# Mutational analysis of an antibody Fv against FAD assembly factor SdhE

The starting design was an antibody Fv, with heavy (HC) and light (LC) variable domains, modelled against a helical and loop surface of SdhE from a Betaproteobacteria bacterium. All structures and effects described here were computed, and none was confirmed by experiment.

Target: MVTHTELNRMRWRCRRGMLENDLILTRFLDLRGEGITDQEVVALDRLLGLSDNELWDLLAGRQEPVDVAVKPLLDALRAI

Starting design: VH: EVQLVESGGGLVQPGGSLRLSCAASEFNFSNYQFSWVRQAPGKGLEWVSVIGTGGQTNYADSVKGRFTISRDNSKNTLYLQMNSLRAEDTGVYYCARHERQTIDYWGQGTLVTVSS VL: DIQMTQSPSSLSASVGDRVTITCQASQDINNKLNWYQQKPGKAPKLLIFDATKLQTGVPSRFSASGSGTDFTFTISSLQPEDIATYYCHQSFDVPLTFGQGTRLEIK

The two are predicted to dock like this:
């Protein structure tokens, strides 16, 4: 379970500058709140390692991830 | 090339108000986050506020409740409304663009002087 | 709040010298550490981001290293145009805090 402080840091880390990505990530964190799972936190950290264009290609469904571990989070992000 | 031009600085008495503007050009304004960063005369840099692409805001504790950051994407302009100004608010105010979380470009600054 | 402690506060060196400036964060900042150069009367300029990455157009004599809480900025061969104040800055968490600055002078 993440603390309020940890959630706020994640919100800042998700604000990257590409509006499409930023809106999806912000809405996801708003919906999950402190209920975000440890698996989701790890997967999010991996996705935040990508460029904005690479992340958008995944979020828009133009590419599929090789890493199976991020797919549940990616599916949830695509549903938003 | 990225251009950020601040305006609206000036001399104001304590308790007064000023509104700073930052006109942006040569890039897609709506895709970036922006900060105001200030520098008191002879002192270091102090972050003041940031606004996200979706309008999300954060403020330094020293300015919360007194300053309001805003943006108008249709005018490619960032604003800082400064109310209840104090002598310690004196300084050069820079408009700063973020690439992700990192500030990558700065304007030339506009001087705000709060003095009796 | 994350405090950034920069050393030294000022420094004087000769052209051609190797210059080292350090920055310590009060907690792990996940390499979200940036270095800025501010020449007298000018706005700051980004030199290094993500602790080690050189910004486009910045001369290769500038470099940086470190991770976690301890970060180092280096000028391999000081040039006359490097007279400036240098700031470290963490962009890991709001408030986005700067170090106190290091004023660099040429002897």
């Amino acid at each position: 379970m993440v603390t309020h402080t940890e959630l706020n840091r994640m919100r800042w880390r998700c604000r990257r500058g590409m509006l499409e990505n930023d809106l999806i990530l912000t809405r996801f964190l708003d919906l999950r709140g402190e209920g975000i799972t440890d698996q989701e936190v790890v997967a999010l950290d991996r996705l935040l390692g990508l460029s904005d264009n690479e992340l958008w290609d995944l979020l828009a469904g133009r590419q599929e991830p090789v890493d199976v571990a991020v797919k549940p989070l990616l599916d949830a992000l695509r549903a938003i | 090339e990225v251009q950020l031009v601040e305006s609206g600085g000036g001399l104001v008495q304590p308790g007064g108000s000023l509104r700073l503007s930052c006109a942006a050009s040569e890039f897609n304004f709506s895709n970036y986050q922006f900060s105001w960063v200030r520098q008191a005369p002879g002192k270091g840099l102090e972050w003041v506020s940031v606004i996200g692409t979706g309008g999300q805001t954060n403020y330094a504790d020293s300015v919360k409740g007194r300053f309001t950051i805003s943006r108008d994407n249709s005018k490619n302009t960032l604003y800082l409304q400064m109310n209840s100004l104090r002598a310690e608010d004196t300084g050069v105010y820079y408009c700063a663009r973020h690439e992700r979380q990192t500030i990558d470009y700065w304007g030339q600054g506009t001087l705000v002087t709060v003095s009796s | 709040d994350i405090q950034m402690t920069q050393s030294p506060s000022s420094l004087s060196a000769s052209v051609g010298d190797r210059v080292t400036i350090t920055c310590q964060a009060s907690q792990d900042i996940n390499n979200k550490l940036n270095w800025y150069q501010q020449k007298p009367g000018k706005a700051p300029k980004l030199l290094i981001f993500d602790a080690t990455k050189l910004q486009t157009g910045v001369p290769s004599r500038f470099s940086a290293s470190g991770s976690g809480t301890d970060f180092t900025f280096t000028i391999s061969s000081l040039q006359p145009e490097d007279i400036a104040t240098y700031y470290c800055h963490q962009s890991f968490d709001v408030p986005l805090t700067f170090g106190q600055g290091t004023r660099l002078e040429i002897k």

Numbering is sequential along each chain, and residues without an HC or LC label belong to the target. HC Val50, HC Gln101, LC Val94 and LC Leu96 surrounded Trp12, which also formed a hydrogen bond with the LC Ser91 backbone. HC Gln33, HC Gln56 and HC Asn58 hydrogen-bonded to Arg15. HC Thr53 lay against Gly17 and Leu19, HC Arg100 against Arg16, and LC Asp93 against Arg9. Each design was compared with the parent sequence, meaning the best one up to that point.

## 1. LC Phe92→Leu

LC Phe92→Leu probably made no difference to binding, and the parent sequence was kept. The CDR-L3 phenylalanine had only grazed Arg9, Trp12 and Arg13, and leucine grazed the latter two. The ring apparently contributed little.

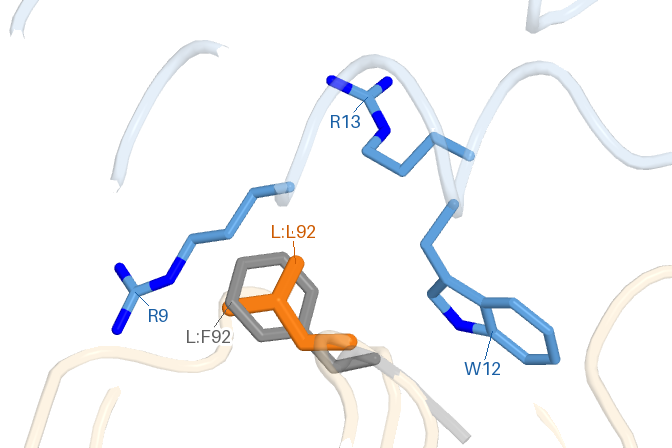
LC Phe92→Leu beside Arg9, Trp12 and Arg13, with the old side chain gray, the new one orange and target residues blue. These views use one predicted model apiece and draw its polar contacts as dashes; the description keeps to bonds found in a majority of the models.

## 2. HC Gly54→Ile

Against the parent sequence, HC Gly54→Ile had the advantage in predicted binding and was carried forward. Glycine in CDR-H2 had scarcely reached Leu19, whereas isoleucine packed against Leu19, Leu23 and Thr26. Covering this largely nonpolar helical patch likely explained the gain, although LC Gln27 also acquired a hydrogen bond to Arg9.

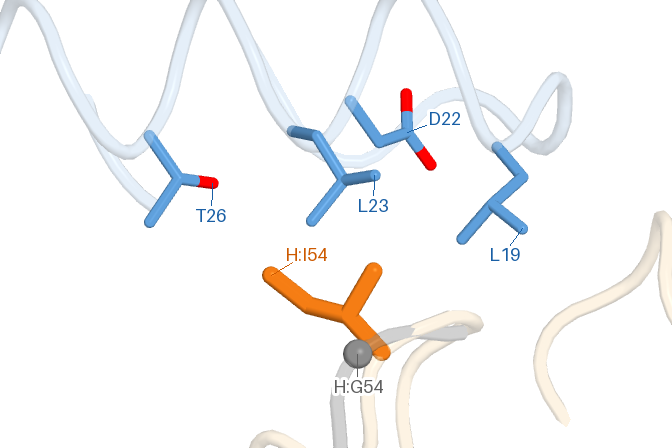
HC Gly54→Ile with Leu19, Asp22, Leu23 and Thr26.

## 3. HC Val50→Tyr

Under HC Val50→Tyr, predicted affinity fell sharply, and the mutation was dropped. Valine in CDR-H2 had rested against Trp12, but the variant could not be placed reliably on the target. Tyrosine was probably too large for the space beside the indole ring.

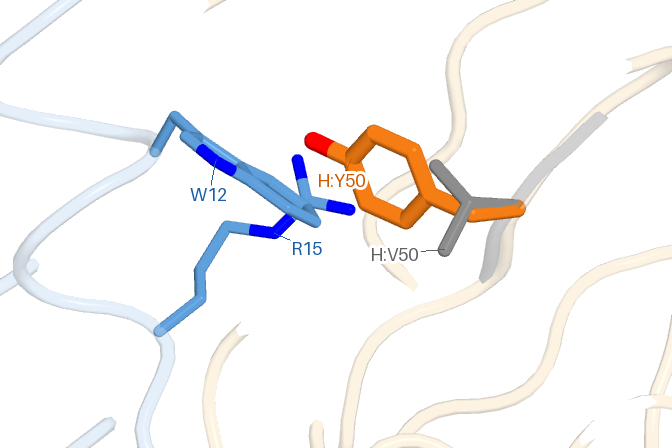
HC Val50→Tyr laid onto the earlier design's pose, with Trp12 and Arg15.

## 4. HC Tyr32→Ser

Once HC Tyr32→Ser was made, the modelled interaction was essentially preserved, and the parent sequence stayed. The CDR-H1 tyrosine had only brushed Gly17, and serine made no consistent contact, suggesting a peripheral position.

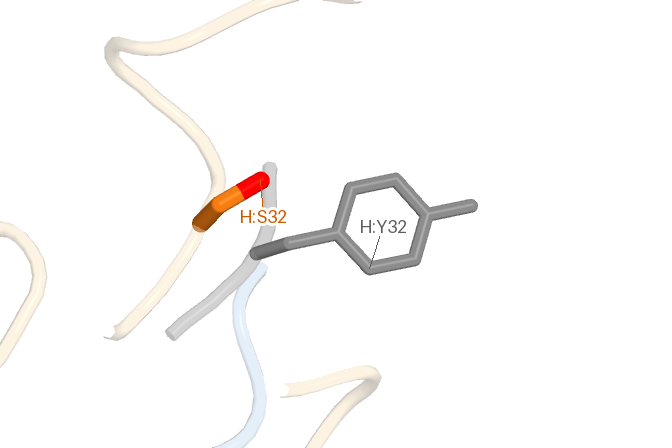
HC Tyr32→Ser, with no target residue close enough to be drawn.

## 5. HC Val50→Glu

HC Val50→Glu was predicted to be a loss and was not kept. Glutamate retained the packing on Trp12 and added a salt bridge to Arg15, but the hydrogen bond from HC Asn58 to Arg15 disappeared. The new pair may not have repaid that loss and the cost of burying a charge. Both replacements suggested that a small nonpolar residue suited this site.

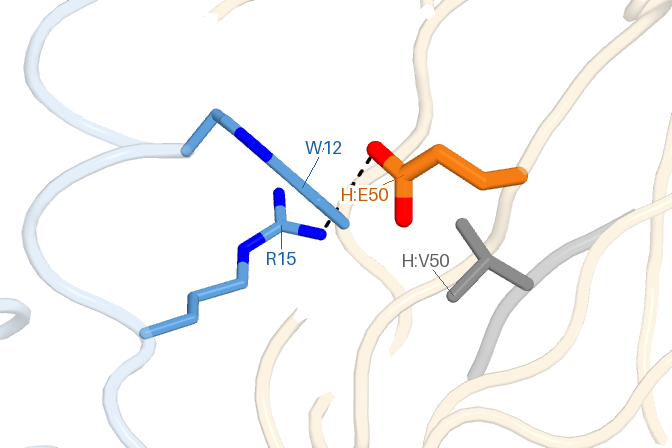
HC Val50→Glu with Trp12 and Arg15.

## 6. HC Ile54→Leu

HC Ile54→Leu probably left binding unchanged, so isoleucine remained. Leucine covered the same Leu19, Leu23 and Thr26 patch and also reached Asp22. An aliphatic side chain of this size seemed to matter more than its branching.

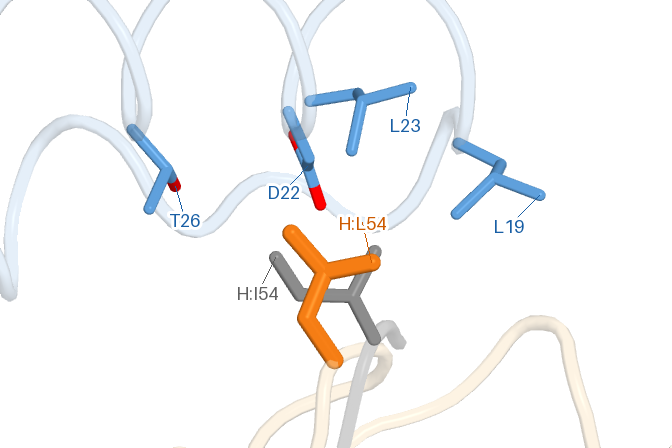
HC Ile54→Leu with Leu19, Asp22, Leu23 and Thr26.

## 7. HC Asn58→Ser

Compared with HC Asn58→Ser, the parent sequence had the advantage in predicted binding and was retained. The CDR-H2 asparagine had hydrogen-bonded to Arg15, which the shorter serine hardly reached. Hydrogen bonds from HC Gln33 to Arg15 and from LC Gln27 to Arg9 were also lost. The amide may therefore have helped organize the polar network around Arg15.

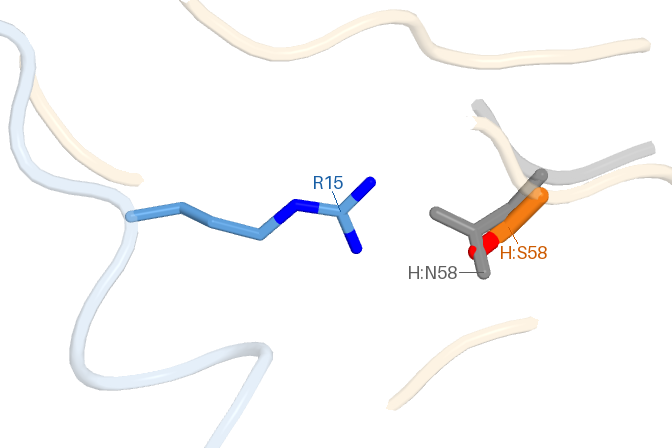
HC Asn58→Ser with Arg15.

## 8. LC Asn30→Glu

Under LC Asn30→Glu, computed affinity rose, and this design became the parent sequence. Neither residue at this CDR-L1 position contacted the target consistently, so the contacts did not explain the result. Long-range attraction to the arginine-rich surface was one possibility.

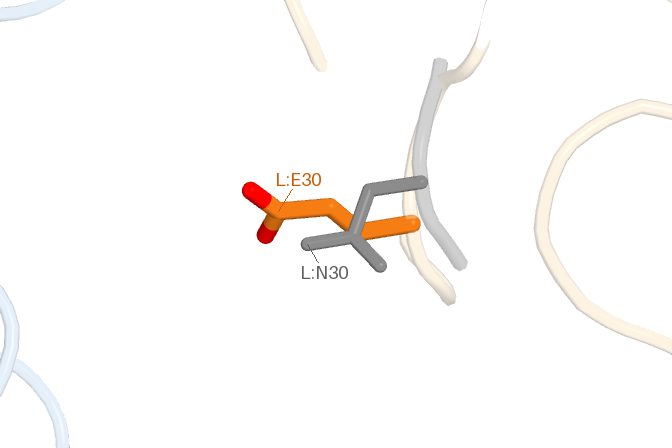
LC Asn30→Glu, with no target residue near enough to be shown.

## 9. HC Arg100→Glu

With HC Arg100→Glu, the modelled interaction was weakened, and arginine was kept. The CDR-H3 arginine had packed on Arg16 despite their like charges, and their backbones shared a hydrogen bond. Glutamate preserved both contacts and formed a salt bridge with Arg16, but it also placed negative charge near Asp52. That repulsion may have outweighed the new pair.

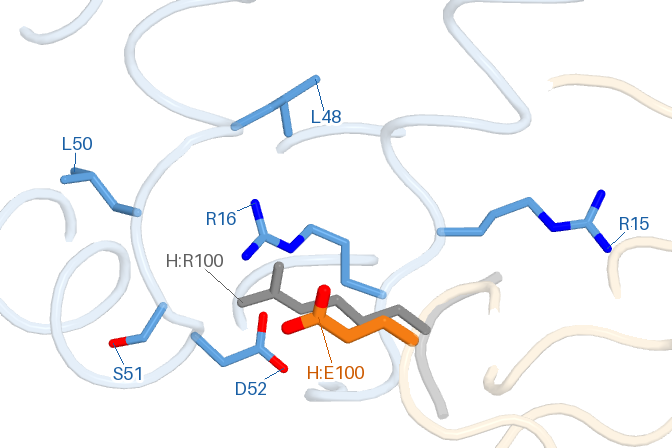
HC Arg100→Glu with Arg15, Arg16 and Asp52 among the target residues drawn.

## 10. HC Thr53→Ile

HC Thr53→Ile was a predicted gain and was carried forward. Threonine in CDR-H2 had packed on Gly17 and hydrogen-bonded to Asp22. Isoleucine gave up that bond and packed against Gly17, Met18 and Asp22, while LC Gln27 lost its hydrogen bond to Arg9. Broader nonpolar contact appeared to be worth more here than the hydroxyl group.

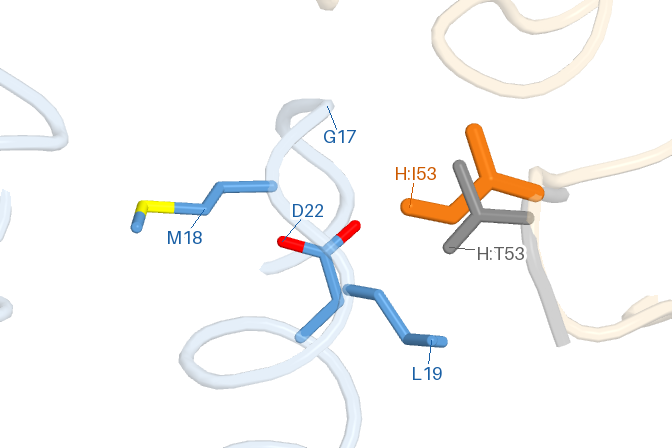
HC Thr53→Ile with Gly17, Met18, Leu19 and Asp22.

## 11. HC Arg100→Asp

HC Arg100→Asp probably impaired binding and was discarded. In the current parent sequence, arginine both packed on Arg16 and formed a salt bridge with Asp52. Aspartate still touched Arg16, and HC Gln33 gained packing on Arg15, but the salt bridge gave way to neighboring negative charges. As with glutamate, proximity to Asp52 was the likely problem.

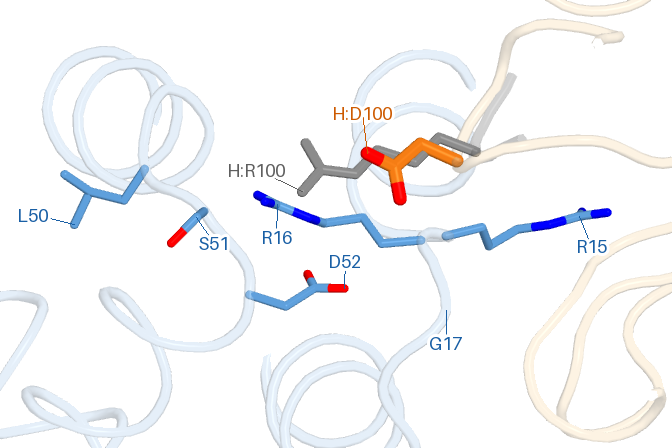
HC Arg100→Asp with Arg15, Arg16 and Asp52 among the target residues drawn.

## 12. LC Phe92→Tyr

LC Phe92→Tyr tied with the parent sequence in predicted binding and was not adopted. Phenylalanine by now packed on Arg9, and tyrosine did the same. The added hydroxyl brought no evident benefit at this tolerant position.

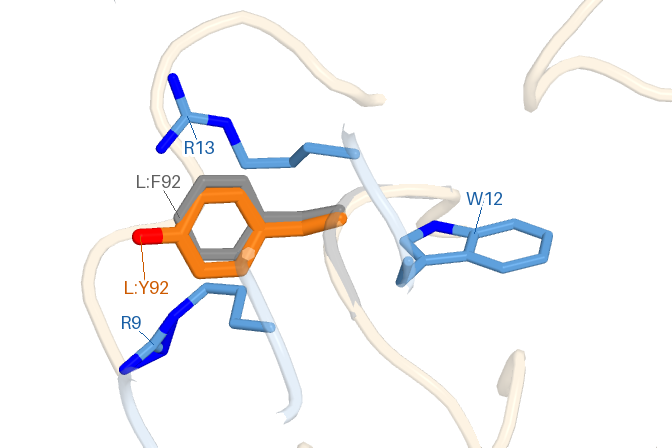
LC Phe92→Tyr with Arg9, Trp12 and Arg13.

## 13. HC Arg100→Gly

Under HC Arg100→Gly, predicted affinity dropped steeply, and the parent sequence stood. Glycine lost the Arg16 packing and the Asp52 salt bridge, making only glancing contact with Arg15 and Arg16. HC Ile53 also lost its packing on Met18 and Asp22. The acidic variants had kept the Arg16 packing and suffered less, suggesting that both side-chain bulk and charge mattered.

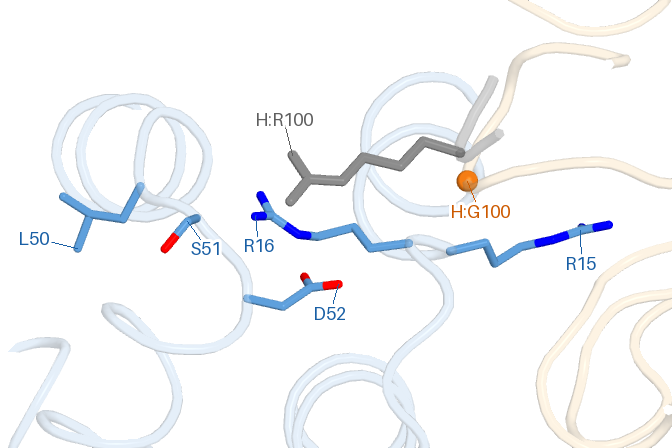
HC Arg100→Gly with Arg15, Arg16 and Asp52 among the target residues drawn.

## 14. LC Asp93→Ser

Once LC Asp93→Ser was made, the modelled interaction was strengthened, and the mutation was retained. The CDR-L3 aspartate had packed on Arg9 and formed a salt bridge with it, whereas serine only skimmed Arg9 and Trp12. Arg9 instead paired with LC Glu30 and hydrogen-bonded to the LC Phe92 backbone. Removing a competing carboxylate may have freed Arg9 to adopt this arrangement.

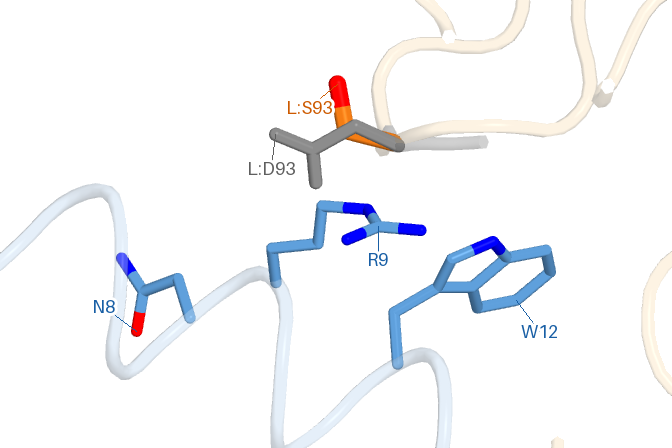
LC Asp93→Ser with Asn8, Arg9 and Trp12.

## 15. LC Val94→Trp

LC Val94→Trp was a large predicted loss and was dropped. The CDR-L3 valine had packed on Trp12, and the variant yielded no dependable binding pose. As at HC position 50, a bulky aromatic residue probably crowded the pocket.

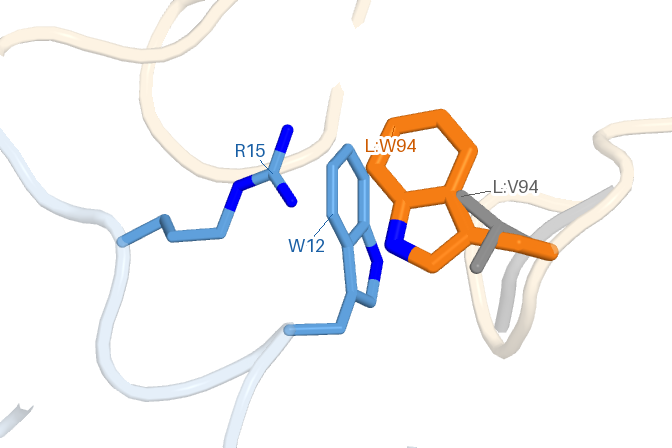
LC Val94→Trp laid onto the earlier design's pose, with Trp12 and Arg15.

## Final design and target preferences

The best design was design 14, which combined HC Thr53→Ile, HC Gly54→Ile, LC Asn30→Glu and LC Asp93→Ser. It was predicted to bind far better than the starting design, with a confidently modelled interface.

Final design: VH: EVQLVESGGGLVQPGGSLRLSCAASEFNFSNYQFSWVRQAPGKGLEWVSVIGIIGQTNYADSVKGRFTISRDNSKNTLYLQMNSLRAEDTGVYYCARHERQTIDYWGQGTLVTVSS VL: DIQMTQSPSSLSASVGDRVTITCQASQDIENKLNWYQQKPGKAPKLLIFDATKLQTGVPSRFSASGSGTDFTFTISSLQPEDIATYYCHQSFSVPLTFGQGTRLEIK

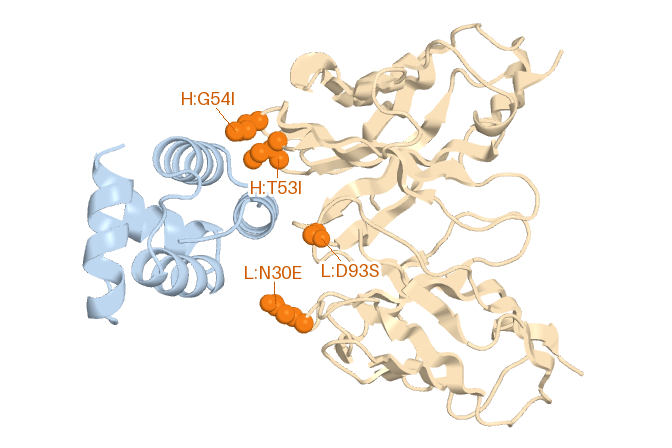
The final complex, with the target pale blue, the binder pale orange and side chains that differ from the start shown as orange spheres.

The predictions favored a close-fitting pocket around Trp12, with compact nonpolar residues at HC Val50 and LC Val94. LC Leu96, HC Gln101 and the LC Ser91 backbone completed the pocket but were not varied. At Arg15, they favored keeping the neutral amide of HC Asn58, alongside the untested HC Gln33 and HC Gln56.

Aliphatic side chains were preferred on the neighboring patch: isoleucine at HC 53 against Gly17, Met18 and Asp22, and isoleucine or leucine at HC 54 against Leu23 and Thr26. HC 100 did best with arginine, which could both pack on Arg16 and pair with Asp52. Arg9 was best served by LC Glu30 together with the small, neutral LC Ser93, while HC 32 and LC 92 tolerated the substitutions tried.

The predictions argued against large aromatics at HC 50 or LC 94, glutamate at HC 50, serine at HC 58, and acidic residues or glycine at HC 100. Adding a salt bridge to a target arginine did not by itself ensure better predicted binding, and its value appeared to depend on the surrounding charges and hydrogen bonds.